# Mutations in a minibinder against an Actinomycetes WXG100 protein

The target was a WXG100 family type VII secretion target from Actinomycetes.

Target sequence: MAFKGADTEQLRGLASKLNSESSTIKGIVSQLTSAVSSVNWQGPDATRFKEDWNSNHVKALNTVAEALSAAATAANKNASEQDSASG

Starting binder sequence: MTLKEFEKKVEKIAEENEDNPKELSDKGLDLFYEFMRENDPDSAMKALAKLFGLIIKVIIKVVKKLLQ

The two are predicted to dock like this:
């Protein structure tokens, strides 16, 4: 297996996977938010659950998605630096 | 189905999809909407909380593998 280009292809493959998973997490957040809205419940327990979801879980999941996107950017930058060094 | 049966089913789905949070979410939510139609809102809230915990756990596992 040739060494040239293998590291950049692997880095770009990783970046693609990281971006795909970031998008997947955002889609899951949307799906779960819709599920929370679909339950016809009332009262302080329901309000607390919705607040925990919107204030804690959505924020945590979006932070994870942003971290994956940032890692994808870093992987693409490393691949570009490899191409410049090779070329 | 009962809450206990729902919990066992989503635990099995999570085990079968420990590296695929999208499939867990898709299958788990299908089961949740079926459960919600048959059960009271308090039980539905508990079912959804269980599913959310499993989905978040699988997401964390996948993210750790991708970033190591």

All structures and binding effects described here were computed, and none was measured in an experiment.

Round 1. The mutation D42K, in binder helix 3, ranked better than the starting design and became the baseline. Binder Asp42 had made no stable contact with the target, whereas Lys42 formed a salt bridge with target Asp45. Placing a positive charge near this acidic residue probably outweighed the packing lost farther along the helix, at binder Ile56, Ile59 and Leu67.

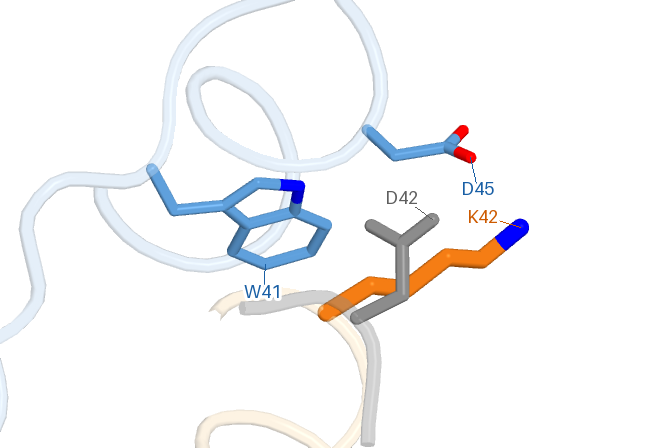
D42K with target Trp41 and Asp45, showing the old side chain in gray, the new one in orange and target residues in blue. Only one of the repeated predictions is pictured each time, with dashes for its possible hydrogen bonds; the discussion ignores those that don't recur across predictions.

Round 2. With S25M, in binder helix 2, predicted affinity increased, and the mutation was kept. Ser25 had touched target Ile28 and hydrogen-bonded to Gln31, while Met25 lay against target Ile28, Gln31 and Leu32. Binder Pro21 and Ile59 also gained contact with target Ile28. The broader nonpolar packing appeared to be worth more than the hydrogen bonds to target Gln31 that were lost from binder positions 25 and 26.

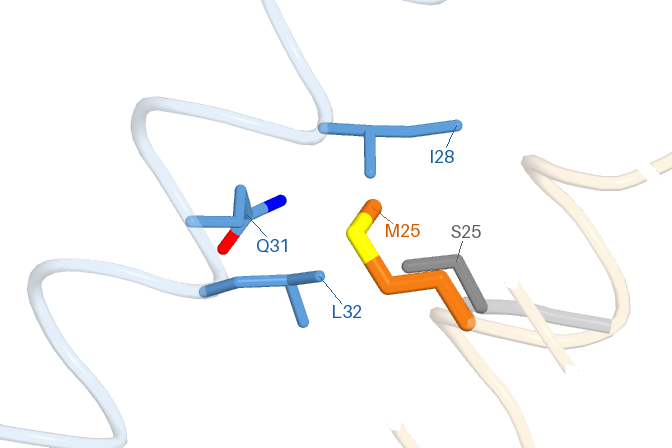
S25M with target Ile28, Gln31 and Leu32.

Round 3. L66N, near the end of binder helix 3, made the modelled interaction much weaker and was discarded. Leu66 had rested against target Lys17, Leu18 and Glu21. Asn66 hydrogen-bonded to Glu21 but no longer reached Lys17 or Leu18. A short polar amide was probably a poor substitute for a side chain that could cover target Leu18 and the aliphatic stems of its charged neighbours.

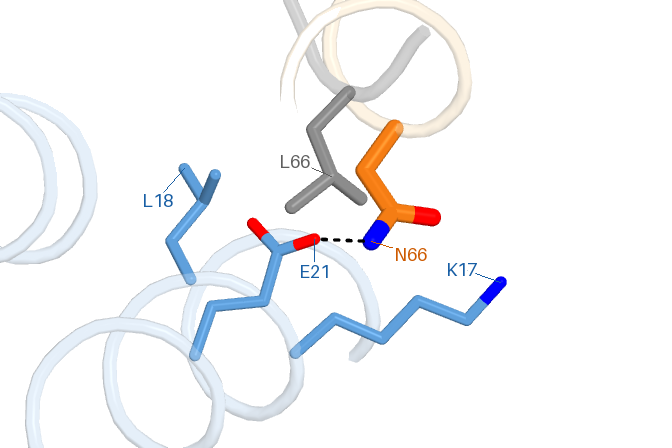
L66N with target Lys17, Leu18 and Glu21.

Round 4. M45Q, in binder helix 3, ranked about the same as the baseline and was not adopted. Met45 had contacted target Val39, Trp41 and Phe49. Gln45 kept Trp41 but exchanged the others for target Asp45 and Ala46. Nearby, binder Leu48 gained contact with target Trp41 as binder Pro41 and Lys42 lost it. The gains and losses seemed to balance, suggesting that this site could accommodate a long polar side chain.

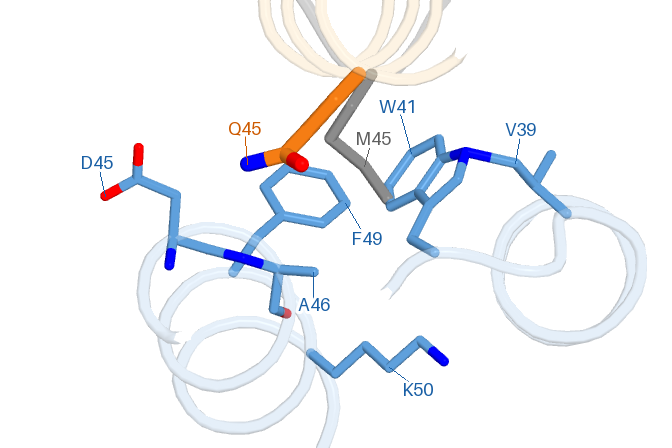
M45Q with target Val39, Trp41, Asp45, Ala46, Phe49 and Lys50.

Round 5. Y33R and L66H were introduced together, and predicted affinity decreased sharply, so neither was kept. In binder helix 2, Tyr33 had covered target Ala35, whereas Arg33 found no lasting partner, and binder Met36 lost contact with target Ser38. In helix 3, His66 retained target Glu21 but gave up Lys17 and Leu18. Both mutations removed nonpolar contacts, a plausible cause of the decline, but their effects could not be separated.

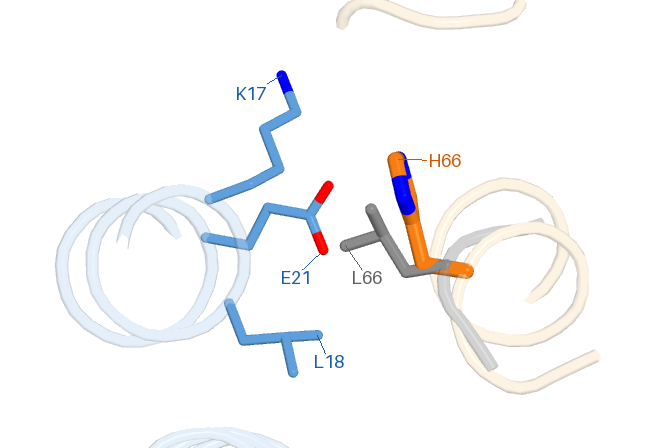
L66H with target Lys17, Leu18 and Glu21.

Round 6. The pair F52Y and L66Y, both in binder helix 3, ranked worse and left the baseline unchanged. Phe52 had sat among target Leu32, Val36, Phe49 and Trp53. Tyr52 kept the aromatic partners and reached target His57, but lost Leu32 and Val36. Tyr66 touched target Leu14, Lys17 and Leu18 while leaving Glu21, and binder Phe32 and Met45 both lost target Val39. The larger, hydroxyl-bearing side chains may have disturbed the fit, although neither was tested alone.

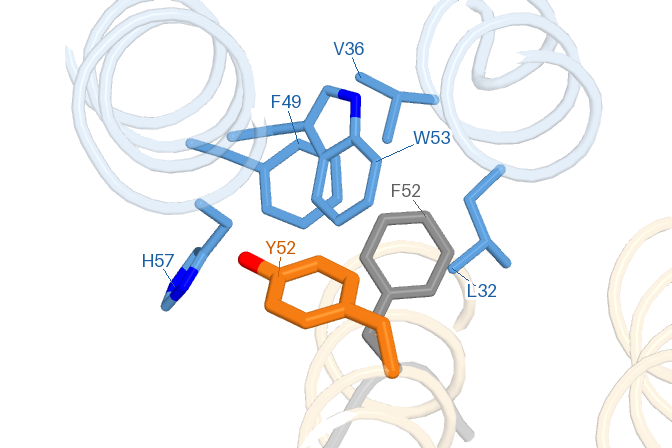
F52Y with target Leu32, Val36, Phe49, Trp53 and His57.

Round 7. Combining A44L with L67Q in binder helix 3 gave a much weaker modelled interaction, and both were dropped. Leu44 only grazed target Val39, as Ala44 had. Gln67 lost the contact that Leu67 had made with target Leu68. Binder Met36 and Leu48 also separated from target Ser38 and Val36, respectively. The cost could have come from lost hydrophobic contact at position 67, added bulk at position 44, or both.

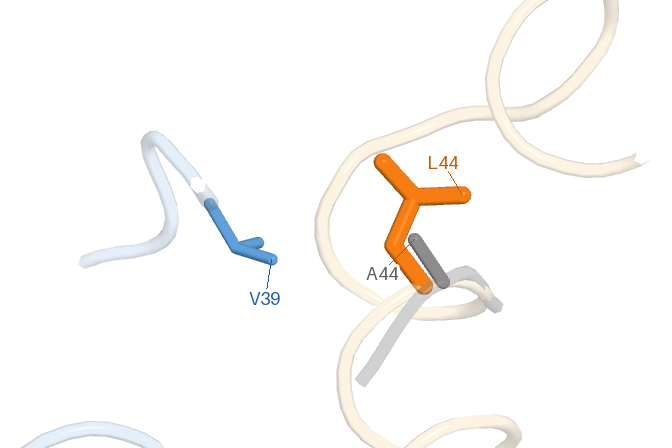
A44L with target Val39.

Round 8. Predicted affinity decreased with L24F and P41G, and the baseline stood. Position 24, in binder helix 2, had no consistent target contact as either leucine or phenylalanine. Pro41, early in helix 3, had leaned on the target loop residues Asn40 and Trp41, which Gly41 scarcely reached. Contacts along helix 2 also shifted: binder Asp26 regained its hydrogen bond to target Gln31, while binder Pro21 and Leu29 lost target Ile28 and Leu32, respectively. This round alone could not show which mutation was responsible.

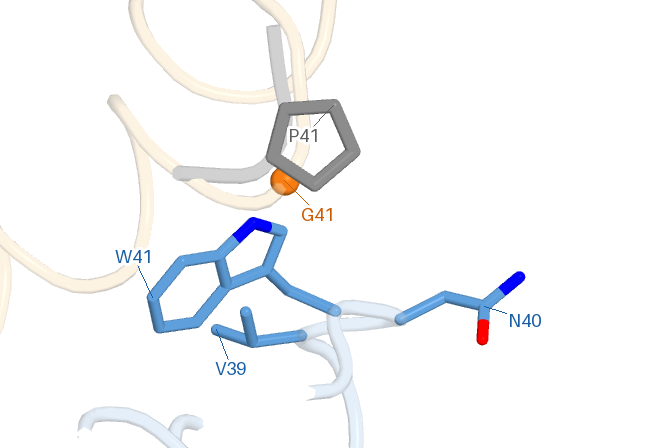
P41G with target Val39, Asn40 and Trp41.

Round 9. F52I strengthened the modelled interaction and joined D42K and S25M in the baseline. In the middle of binder helix 3, Ile52 kept the contacts that Phe52 had made with target Leu32 and Trp53, but not those with Val36 and Phe49. The contacts alone did not explain the gain. One possibility was that a compact aliphatic side chain fitted between the target helices more easily than an aromatic ring.

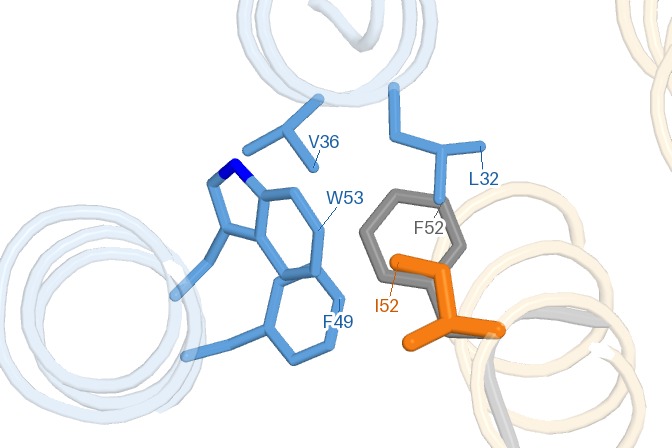
F52I with target Leu32, Val36, Phe49 and Trp53.

Round 10. L66D ranked worse than the new baseline and was rejected. Binder Leu66 had contacted target Leu18 and Glu21. Asp66 formed a salt bridge with target Lys17, but it lost Leu18 and brought its negative charge close to that of Glu21. Binder Val62 and Phe32 also lost target Glu21 and Val39, respectively. As with the hydrogen bond in round 3, a new polar interaction apparently failed to make up for the missing leucine, and here charge repulsion may have contributed.

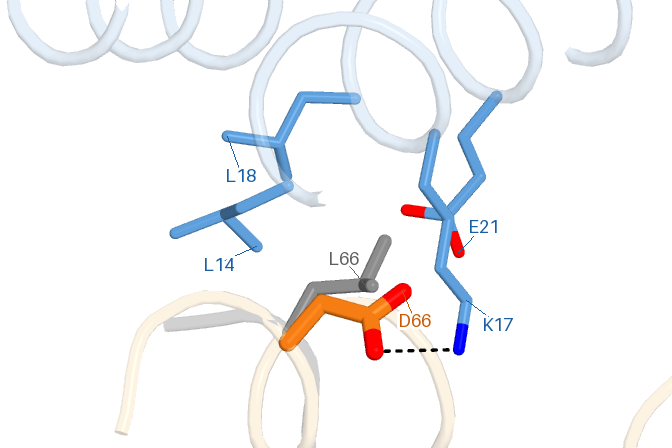
L66D with target Leu14, Lys17, Leu18 and Glu21.

Round 11. The variant carrying L29A and A44I ranked far worse and was set aside. In the baseline, Leu29 of binder helix 2 lay against target Leu32, and Ala44 of helix 3 just brushed target Val39. The variant could not be placed reliably on the target, so its contacts were unknown. Removing the leucine may have left a hydrophobic gap, and the branched isoleucine may have crowded its surroundings, but neither effect was isolated.

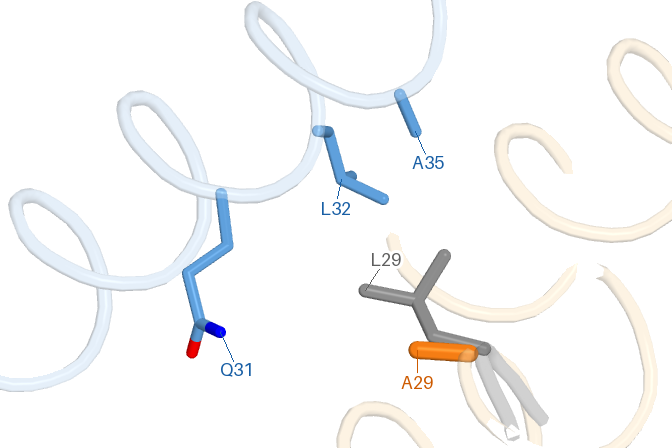
L29A, with the variant superimposed on the earlier design's pose, beside target Gln31, Leu32 and Ala35.

Round 12. M36K and V63A together increased predicted affinity, and both were carried forward. Lys36, in binder helix 2, contacted target Ser38 and Val39 as Met36 had, presumably through its aliphatic stem. Ala63, in helix 3, kept target Leu68 but lost Val64, and binder Leu66 gained contact with target Leu68. The smaller residue at position 63 may have let the helix end settle closer, although the improvement could not be assigned to either mutation.

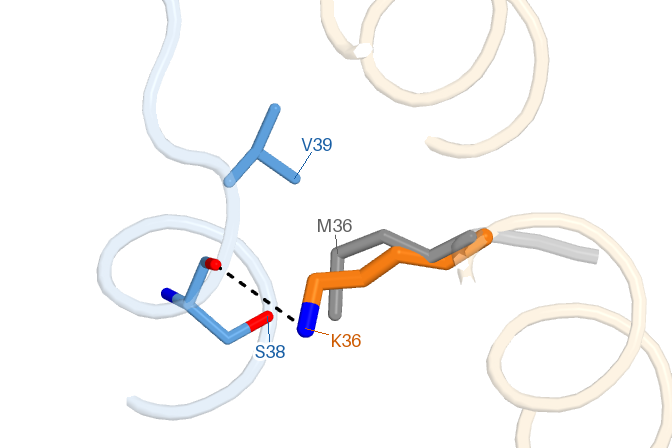
M36K with target Ser38 and Val39.

Round 13. After I59V, in binder helix 3, predicted affinity was essentially unchanged, and Ile59 was retained. The isoleucine had touched target Ile25, Ile28 and Leu61. Val59 kept Ile25 and Leu61, while binder Ile55 picked up the contact with target Ile28. This compensation by a neighbour may explain why the slightly shorter hydrophobic side chain was tolerated.

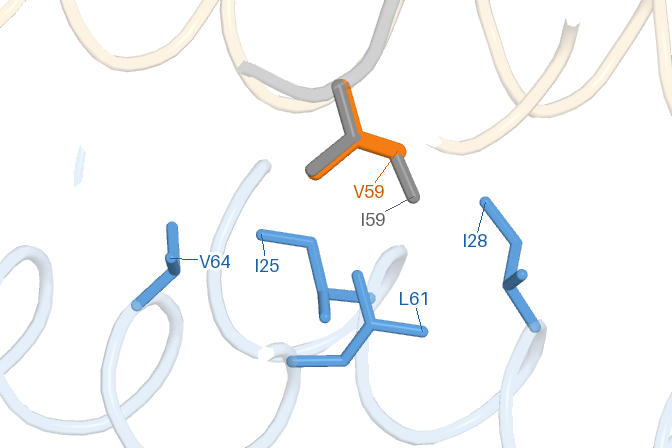
I59V with target Ile25, Ile28, Leu61 and Val64.

Round 14. With L67E the modelled interaction became weaker, so the baseline kept Leu67. That leucine had contacted target Leu68, whereas Glu67 made no persistent contact with the target. Binder Ala63 and Leu66 lost target Leu68 as well. A charged side chain seemed to loosen the end of helix 3 from this hydrophobic patch, consistent with the contact lost by Gln67 in round 7.

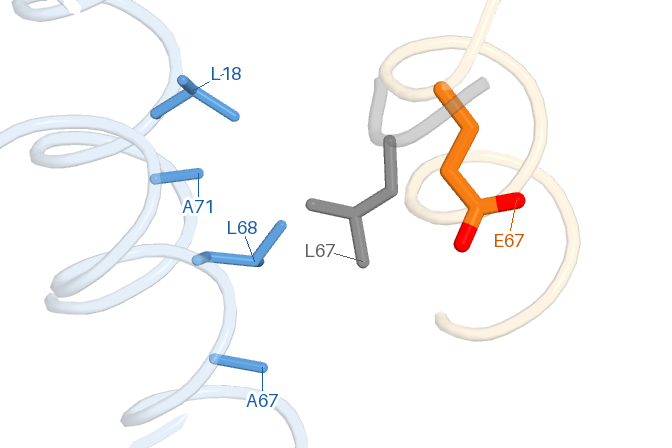
L67E with target Leu18, Ala67, Leu68 and Ala71.

Round 15. P41G, this time alone, ranked about level with the baseline and was not taken up. Binder Gly41 again made only glancing contact with the target loop where Pro41 had met Asn40 and Trp41. Binder Phe32 and Met45 also lost target Val39 and Lys50, respectively, so these contacts appeared dispensable. The result pointed to L24F, or its combination with P41G, as the liability in round 8, although the baseline had since changed.

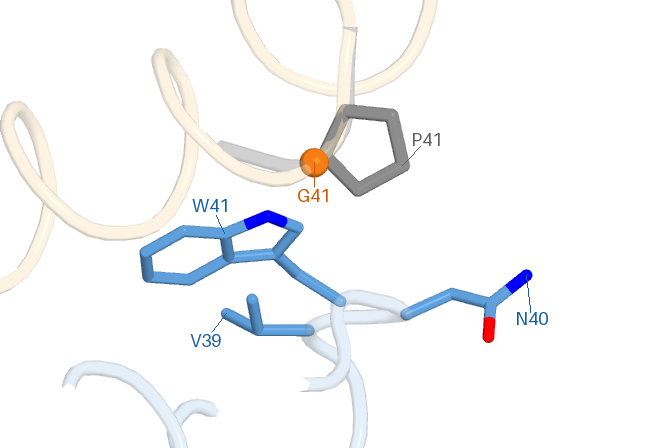
P41G beside target Val39, Asn40 and Trp41.

Round 16. Pairing P41G with L67M left the modelled interaction about as strong as before, and neither mutation was adopted. The changes around binder Gly41 repeated those of round 15. Met67 preserved the contact that Leu67 had made with target Leu68 and extended to target Ala67 and Ala71, while binder Leu66 lost target Leu68. Because P41G alone had been neutral, methionine appeared to be an adequate hydrophobic replacement, with no evident benefit from its longer reach.

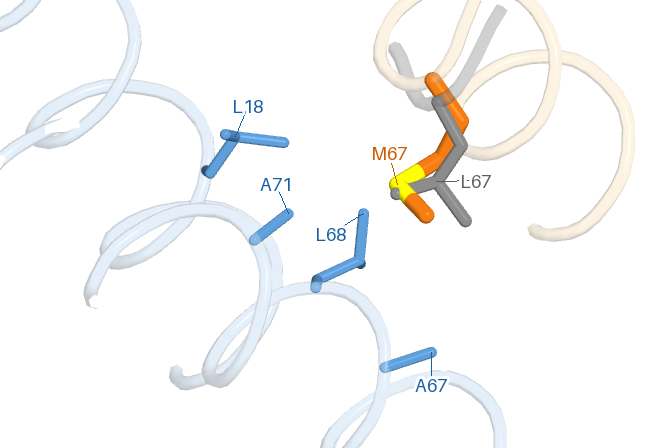
L67M with target Leu18, Ala67, Leu68 and Ala71.

The best design overall was the baseline established in round 12, which carried S25M, M36K, D42K, F52I and V63A. It ranked far better than the starting design, and its interface was predicted with confidence.

Final binder sequence: MTLKEFEKKVEKIAEENEDNPKELMDKGLDLFYEFKRENDPKSAMKALAKLIGLIIKVIIKVAKKLLQ

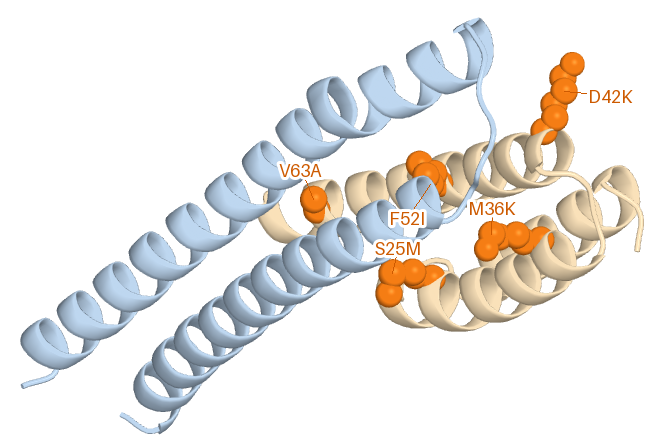
The whole final complex, with the target in pale blue, the binder in pale orange and side chains that differ from the start as orange spheres.

Taken together, the predictions favored a largely hydrophobic binder face running along the target helices. At its centre, binder Met25, Leu29, Ile52 and Ile55 converged on target Leu32. They were flanked by binder Leu48, against target Ala35 and Val36, and by binder Ile56 and Ile59, against target Leu61. Methionine was preferred to serine at position 25 and isoleucine to phenylalanine at position 52, while position 59 accepted isoleucine or valine. Near target Leu18 and Leu68, the predictions favored leucine at binder position 66 and leucine or methionine at 67.

Around the target loop containing Trp41, the predictions were more tolerant. Binder position 41 accepted glycine and position 45 accepted glutamine. Lysine was preferred to aspartate at position 42, although its salt bridge to target Asp45 was not evident in the final model, where it lay against target Trp41. Binder Lys36 and the more distant Ala63 were supported only as a pair.

The clearest changes to avoid were polar or acidic replacements at binder positions 66 and 67, which lowered predicted affinity even when they added a hydrogen bond or salt bridge. Added bulk at positions 24 and 44, alanine at 29, arginine at 33 and tyrosine at 52 or 66 also appeared in designs that ranked worse, but each was tested only alongside another mutation.